# Reshaping a nanobody against a ferric uptake regulator family protein

The target is a ferric uptake regulator family protein from *Mucilaginibacter conchicola*.

Target sequence: MPFTRPGSDKKNDSMPNDINKLYKTPDNQAELQILAMLKKSEKGLDAEAIYFQLRETGLRISISSVYSKLKKLVGTNMVSKTSSEGRFVYVINS

Starting nanobody, numbered sequentially along its chain: QVQLQESGGGLVQPGGSLRLSCAASGTDISSGFMGWYRQAPGKERELVASISSRGRAFYAESVEGRFTISRDNVKNTLYLQMNSLKPEDTAMYYCRDFETDSWGQGTQVTVSS

Predicted complex (target, then binder):
Amino acid sequence: MPFTRPGSDKKNDSMPNDINKLYKTPDNQAELQILAMLKKSEKGLDAEAIYFQLRETGLRISISSVYSKLKKLVGTNMVSKTSSEGRFVYVINS
Amino acid sequence: QVQLQESGGGLVQPGGSLRLSCAASGTDISSGFMGWYRQAPGKERELVASISSRGRAFYAESVEGRFTISRDNVKNTLYLQMNSLKPEDTAMYYCRDFETDSWGQGTQVTVSS
Repeated sequence: MPFTRPGSDKKNDSMPNDINKLYKTPDNQAELQILAMLKKSEKGLDAEAIYFQLRETGLRISISSVYSKLKKLVGTNMVSKTSSEGRFVYVINS
Repeated sequence: QVQLQESGGGLVQPGGSLRLSCAASGTDISSGFMGWYRQAPGKERELVASISSRGRAFYAESVEGRFTISRDNVKNTLYLQMNSLKPEDTAMYYCRDFETDSWGQGTQVTVSS
């Protein structure tokens, strides 16, 4: 064997020793859920709709966290923020 | 350009009341979430109260039942009514427009112990 390489696990989202506790925190999963919601929405969603839909799933997420995550997703070009009738709507990028 | 200007802070005795105002321009405060934050010396800034575009209010546990967030859409002004004030409420209070990530300059609230 010319070289042994550890298993190529691309996930490096290892959390502290109690991953089950951290899995219950909504913020660890919120970006993926936001993207999933936006993939299902043809017109996109405003930030309030995203916030309340996340909370309907039982996530304990703050409105501040939702805006922070949306800002990140827009900044990384995964999501677009567009203005319509005096409010902003978030749409997934294709 | 969005501008937010807080007023109404001051010195008050424990058990007293104050009403903070945040006058806004360059944004319609009724179109999204607005909030009040506070920062005490040596502590991180914390969200105290927020209000949705449809008027649903949310509060930190430490202030629930004592503070009331509201807004006047005609004056484009956000309010925080603070009753039963405690020394631990002493902080600089800031108003925020979440969508534009805009902040006011702050107004000091001091509750003498």

All structures and binding outcomes here come from computation, not measurement.

## 1. S52K and F98L

The S52K/F98L mutant, set against the starting design, is a weaker predicted binder. In CDR2, the binder's S52 rests against target F52. The longer lysine hydrogen-bonds to target Y51 but brings a positive charge near target R55.

In CDR3, the binder's F98 lies across target I63, S64 and Y67, whereas leucine meets target E48 in a different binding pose. Charge repulsion and lost aromatic packing could both contribute. Neither replacement is kept.

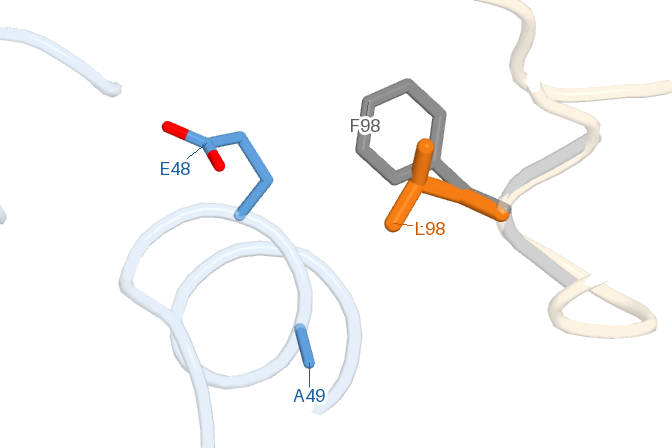
F98L near target E48 and A49, with the old binder laid onto the new pose (old side chain gray, new one orange, target residues blue). Each close-up shows one of several predicted models, with close polar atoms joined by dashes; only those that persist from model to model count as bonds in the text.

## 2. F33L

Against the target, F33L makes for a worse predicted binder than the start. The binder's F33, in CDR1, nestles among target E48, Y51, F52 and I63 and forms a backbone hydrogen bond with E48. Leucine settles against target I63, S64 and Y67 instead. The nanobody shifts, and its E99 loses hydrogen bonds to target K81 and Y90. A flat ring seems to fit this helical surface better than a smaller, branched side chain, and F33 stays.

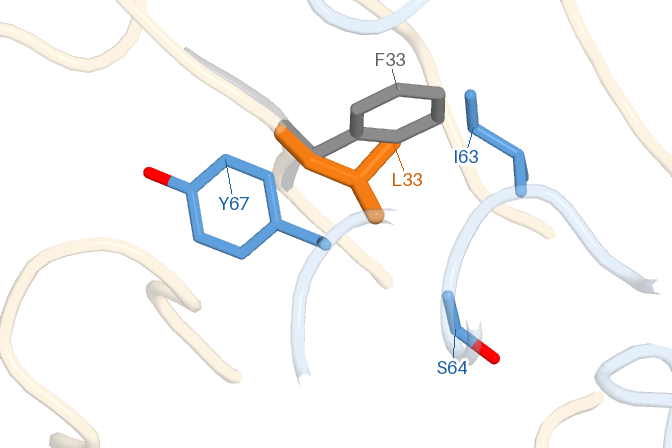
F33L beside target I63, S64 and Y67, with the old binder laid onto the new pose.

## 3. R96Q and E99W

If the starting binder takes on R96Q and E99W, both in CDR3, its engagement with the target will likely be impaired. R96 hydrogen-bonds to target S64, while glutamine finds no lasting partner. E99 forms a salt bridge with target K81 and hydrogen bonds with target Y67 and Y90.

Tryptophan gives these up to spread over target Y67, L70, K71, V74, K81 and Y90. The broader packing apparently cannot repay the polar contacts lost across the pair, which is dropped.

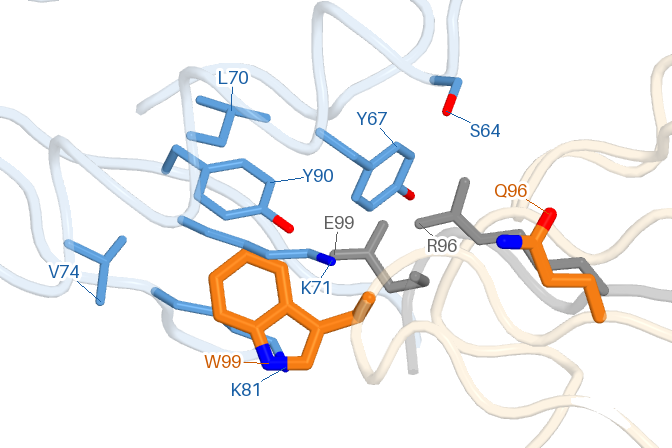
E99W and R96Q among target S64, Y67, L70, K71, V74, K81 and Y90.

## 4. R54S

R54S is expected to strengthen the complex relative to the starting design. The binder's R54, in CDR2, has no persistent contact with the target. With serine there, both side-chain and backbone hydrogen bonds form to target E48. Arginine might look like the natural partner for a glutamate, but a short hydroxyl seems better placed to reach this one. The R54S mutant becomes the best design so far.

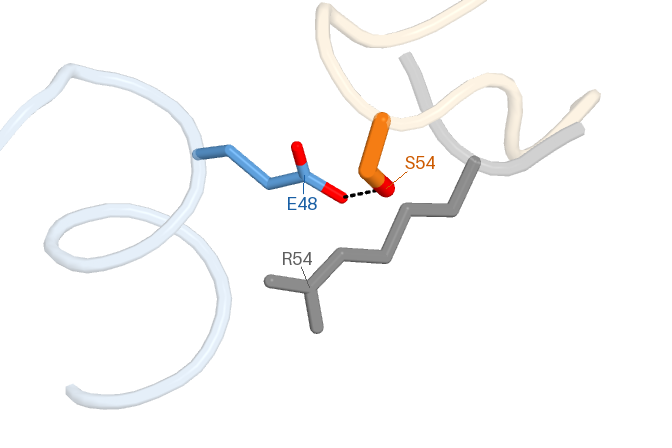
R54S next to target E48.

## 5. T100S

In the predictions, T100S makes the nanobody bind about as well as the best design so far. Neither threonine nor serine at this CDR3 position holds on to the target. Elsewhere, binder F33 takes over from F58 against target Y51, binder E99 loses its backbone hydrogen bond with target K81, and binder D101 loses its salt bridge to target K71. These changes have little net effect, and the replacement is not adopted here.

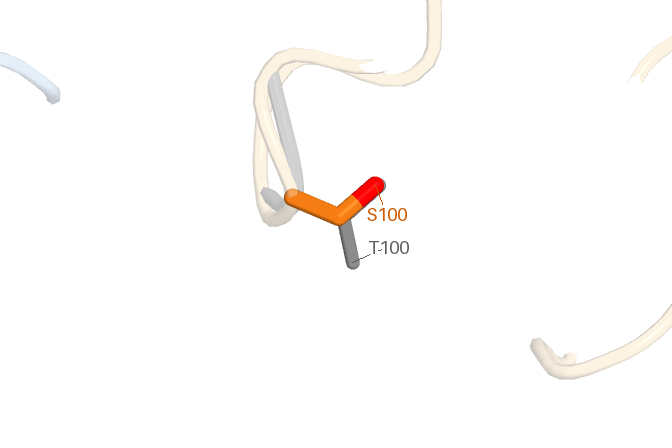
T100S, with the old binder laid onto the new pose and no target residue close enough to draw.

## 6. D101N

The D101N mutant, set against the best design so far, is a far weaker predicted binder. The binder's D101, in CDR3, pairs with target K71, and with neutral asparagine the nanobody can no longer be placed reliably. The side chains are similar in size, which suggests that the charge matters. Yet the T100S mutant loses the same salt bridge without harm, so that contact alone does not explain the result. D101 stays.

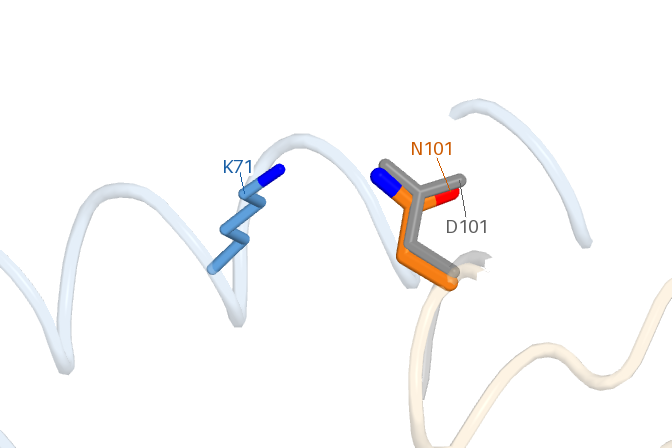
D101N near target K71, with the mutant laid onto the earlier pose.

## 7. S31G and R56S

Against the target, S31G with R56S makes for a much worse predicted binder. In the best design so far, S31 in CDR1 leans on target F88, and R56 in CDR2 on target F52. Neither shortened residue keeps a stable contact. As the pose shifts, binder F33 leaves target Y67 and binder S52 loses its hydrogen bond to target E48. Trimming both loops probably removes support against the target's aromatic rings, and the pair is discarded.

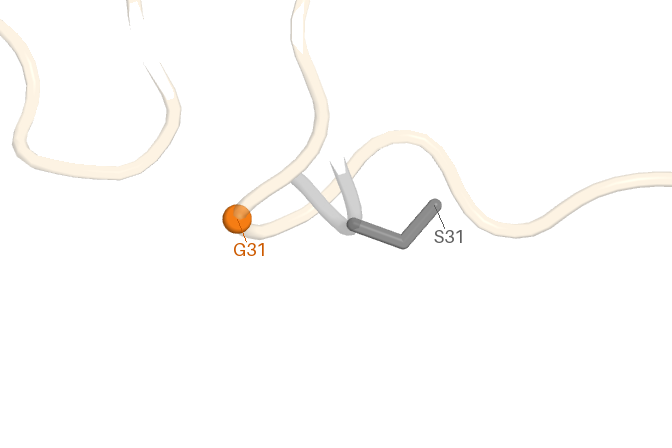
S31G, with the old binder laid onto the new pose and no target residue near enough to show.

## 8. R56H

If the best design so far takes on R56H, its engagement will likely be impaired. Arginine lies against target F52, while histidine only grazes it. The binder shifts, losing the contact of its S31 with target F88 and the backbone hydrogen bond of its S54 with target E48. New packing on target Y51 and K81 does not appear to compensate. Both histidine and serine fall short of F52, so arginine's reach may be what counts. R56 stays.

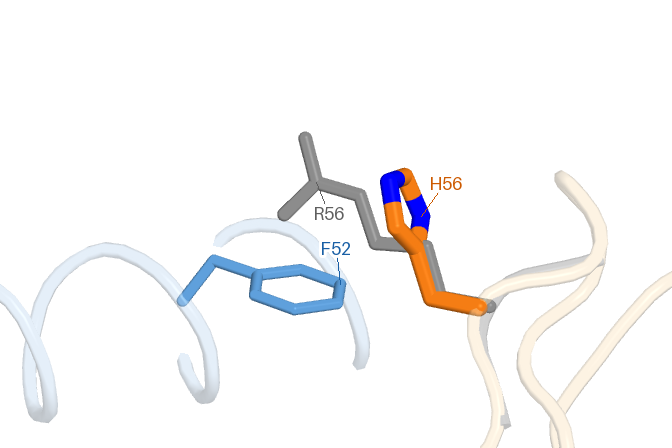
R56H beside target F52, with the old binder laid onto the new pose.

## 9. F33I and R96Y

Together, F33I and R96Y are expected to weaken the complex greatly. In the best design so far, F33 sits against target E48, I63 and Y67, and R96 hydrogen-bonds to target S64. The mutant has no dependable pose from which to read new contacts. Losing the ring at 33 could be responsible, as could putting a rigid ring in place of a flexible, charged arginine. Both replacements are dropped.

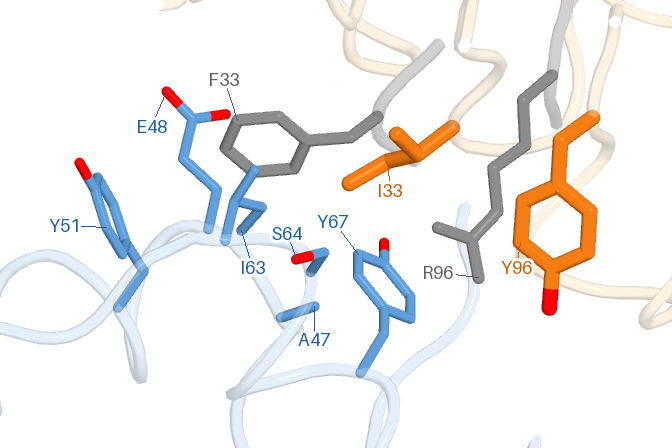
F33I and R96Y with target A47, E48, Y51, I63, S64 and Y67.

## 10. S31I and G32K

As modelled, S31I and G32K make the nanobody bind far worse than the best design so far. Binder position 31 trades target F88 for G86 and R87. The binder's G32 only brushes target Y67, and lysine makes similarly faint contact with target E48 and G86.

Next door, binder F33 loses its packing and backbone hydrogen bond with target Y67. This stretch of CDR1 may need small residues to sit properly, and the pair is not kept.

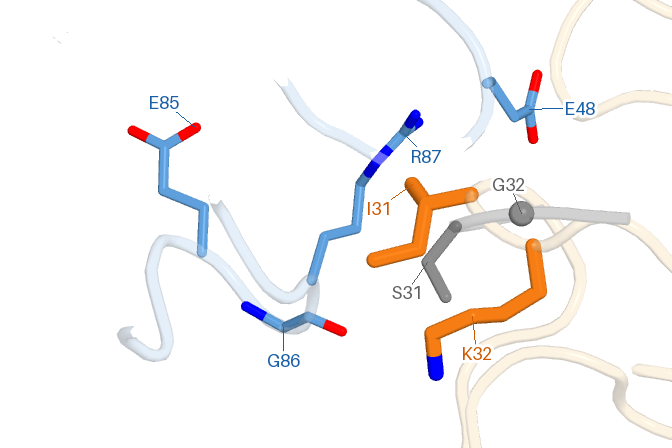
S31I and G32K near target E48, E85, G86 and R87, with the old binder laid onto the new pose.

## 11. F98N and E99W

Set against the best design so far, the F98N/E99W mutant is a much weaker predicted binder. Asparagine removes the binder ring that covers target I63, S64 and Y67, and tryptophan removes the charge that pairs with target K81. No convincing arrangement of the complex emerges. E99W has now appeared in two unfavorable pairs, but never alone, so its share is uncertain. F98 and E99 stay.

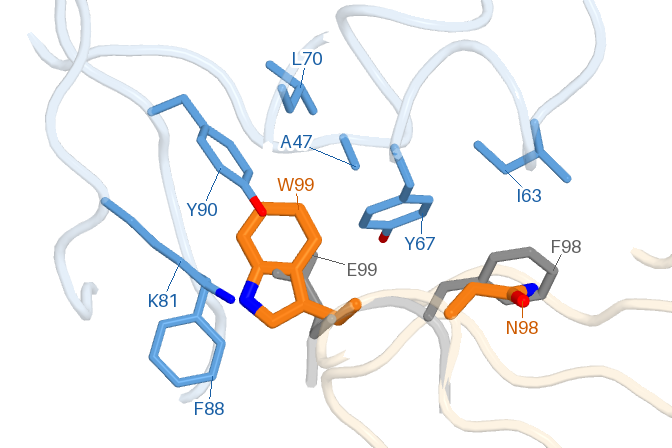
E99W and F98N near target I63, Y67, K81, F88 and Y90, with the mutant laid onto the earlier pose.

## 12. S52N and D101N

S52N with D101N makes for a far worse predicted binder than the best design so far. Before the change, binder S52 tucks against target E48 and hydrogen-bonds to it, while binder D101 pairs with target K71. Afterward, the nanobody's position is uncertain. D101N already causes a large predicted loss by itself, so this mutant says little about asparagine at 52. Neither is carried forward.

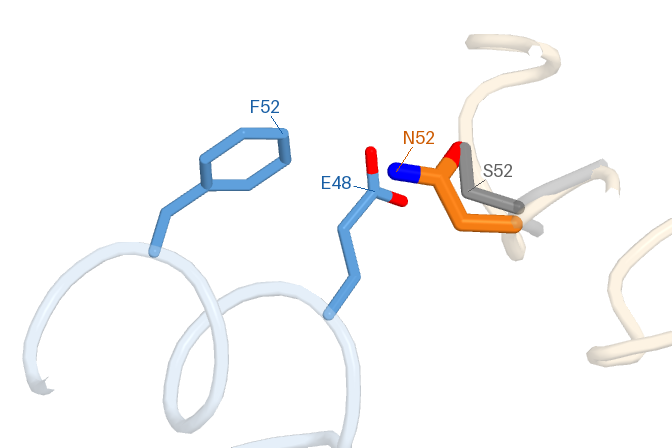
S52N near target E48 and F52, with the mutant laid onto the earlier pose.

## 13. F33Y

If the best design so far takes on F33Y, its engagement will likely be severely impaired. Tyrosine adds only a hydroxyl to the binder ring lodged among target E48, I63 and Y67, yet the prediction no longer settles on a trustworthy pose. There may be no room or hydrogen-bonding partner for that group. Taken with F33L, this suggests a site closely matched to phenylalanine, which stays.

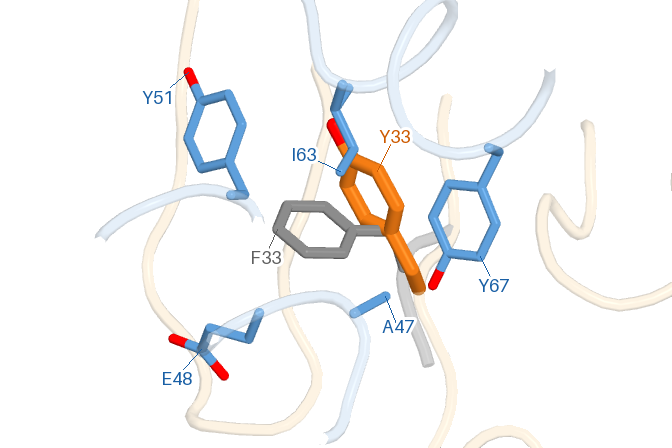
F33Y among target A47, E48, Y51, I63 and Y67, with the mutant laid onto the earlier pose.

## 14. D28T and T100S

D28T and T100S are expected to strengthen the complex over the best design so far. The binder's D28, in CDR1, only skims target G86, and neither new residue makes a lasting contact. The gains lie elsewhere: binder S53 hydrogen-bonds to target D46, binder F33 meets target Y51, and binder E99 presses against target K81. Meanwhile, E99 gives up hydrogen bonds to target Y67 and K81, and binder F58 leaves target Y51.

Since T100S alone changes little, D28T probably drives the gain, by itself or in combination, though no direct contact explains how. Both replacements join R54S in the new best design so far.

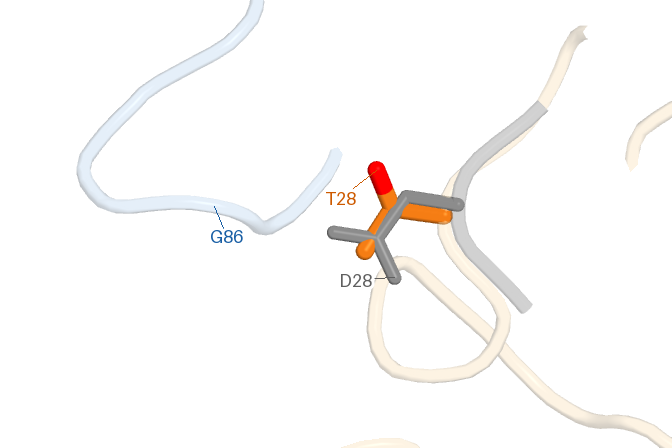
D28T near target G86.

## 15. S54G and R96D

By computation, S54G and R96D make the nanobody bind much worse than this updated design. Glycine removes the binder hydroxyl that bonds to target E48. Aspartate swaps the long, positive partner of target S64 for a short, negative one. The mutant cannot be positioned with any certainty, and either loss could account for that. S54 and R96 stay.

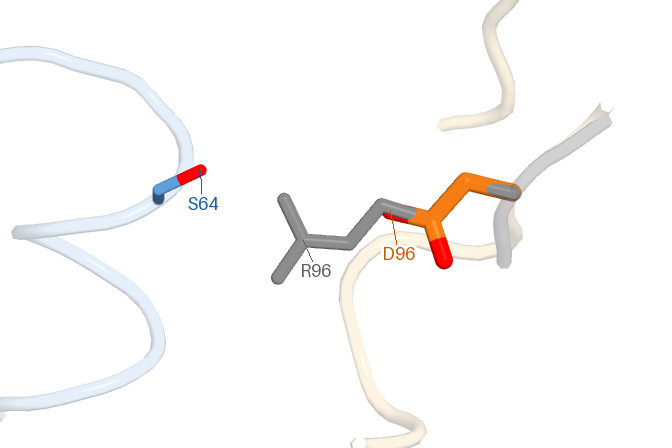
R96D near target S64, with the mutant laid onto the earlier pose.

## 16. S30D and G32R

The S30D/G32R mutant, set against the best design so far, is a far weaker predicted binder. Binder S30 has only glancing contact with target G86 and R87, as does binder G32 with target Y67, so lost contacts hardly explain why no reliable pose remains. As with lysine, a long side chain at 32 may crowd or distort CDR1, although neither is tested alone. The pair is dropped.

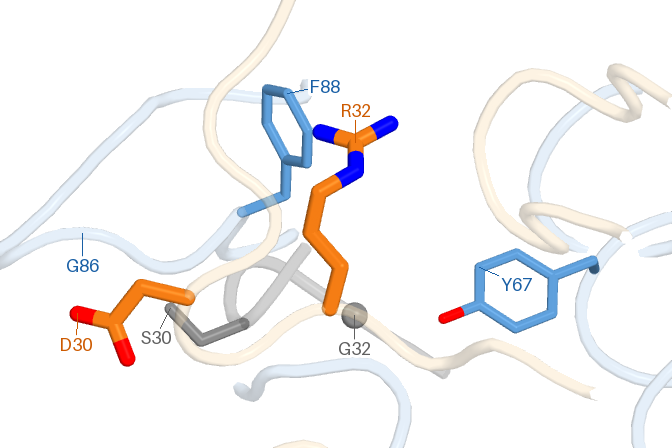
S30D and G32R near target Y67, G86 and F88, with the mutant laid onto the earlier pose.

## 17. S53R

Against the target, S53R makes for a much worse predicted binder. In the best design so far, S53 in CDR2 hydrogen-bonds to target D46 and E48. Arginine fails to pair with these acids and ends up near the positive target R87. The pose shifts, and binder S31 loses its packing and backbone pairing with target F88. Arginine seems too long for this acidic patch, reaching past it toward a like charge. S53 stays.

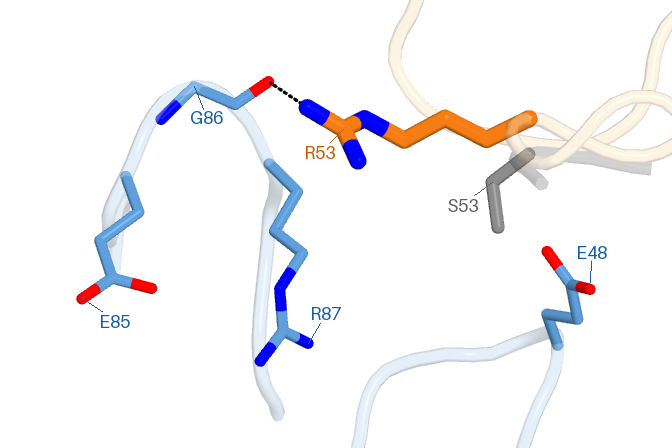
S53R near target E48, E85, G86 and R87, with the old binder laid onto the new pose.

## 18. F98Y and E99S

If the best design so far takes on F98Y and E99S, its engagement will likely be greatly impaired. Tyrosine adds a hydroxyl to the binder ring facing target I63, S64 and Y67. Serine lacks both the charge that binder E99 offers target K81 and its reach toward target Y67 and F88. The complex has no well-defined pose, and the two effects cannot be separated. Neither replacement is kept.

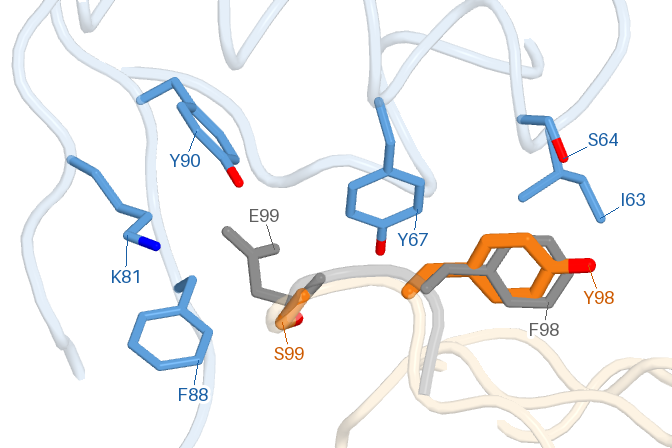
F98Y and E99S near target I63, S64, Y67, K81, F88 and Y90, with the mutant laid onto the earlier pose.

## What this target wants from a binder

The best design overall carries D28T, R54S and T100S. It is predicted to bind far better than the start, with a confidently modelled interface.

Final sequence: QVQLQESGGGLVQPGGSLRLSCAASGTTISSGFMGWYRQAPGKERELVASISSSGRAFYAESVEGRFTISRDNVKNTLYLQMNSLKPEDTAMYYCRDFESDSWGQGTQVTVSS

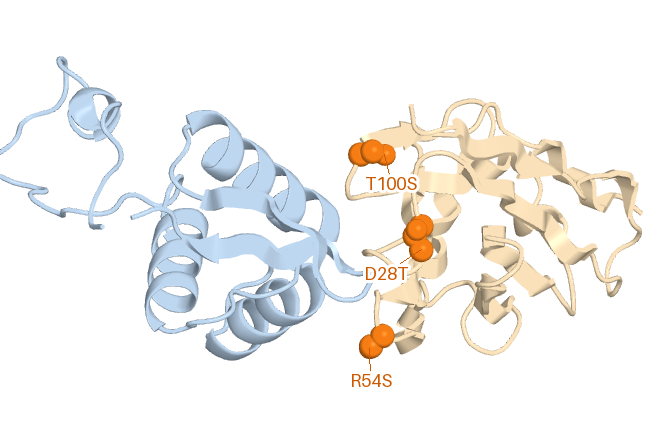
The whole final complex, with the target pale blue, the binder pale orange and side chains that differ from the start as orange spheres.

The predictions favor small hydroxyl side chains facing the target's acidic patch. Binder S52, S53 and S54 all hydrogen-bond to target E48, and S53 also reaches target D46. Despite its complementary charge, arginine fares worse than serine at both 53 and 54.

Across the target's helices, they favor phenylalanine at binder position 33, against target Y51, I63 and Y67, and a long arginine at binder position 56, which joins F58 against target F52. Binder F98 on target I63 and Y67, binder R96 on target S64, and binder E99 on target K81 also look worth keeping, although they are only ever replaced in pairs. The binder's framework Y37 bonds to target S64 too, but is untested.

Elsewhere in the binder, the predictions favor aspartate over asparagine at 101, T28 together with S100, and probably small residues at 31 and 32, where S31 pairs backbone to backbone with target F88. They argue against adding bulky, positive side chains at binder positions 32 and 53, and against assuming that a conservative replacement such as F33Y or D101N is harmless.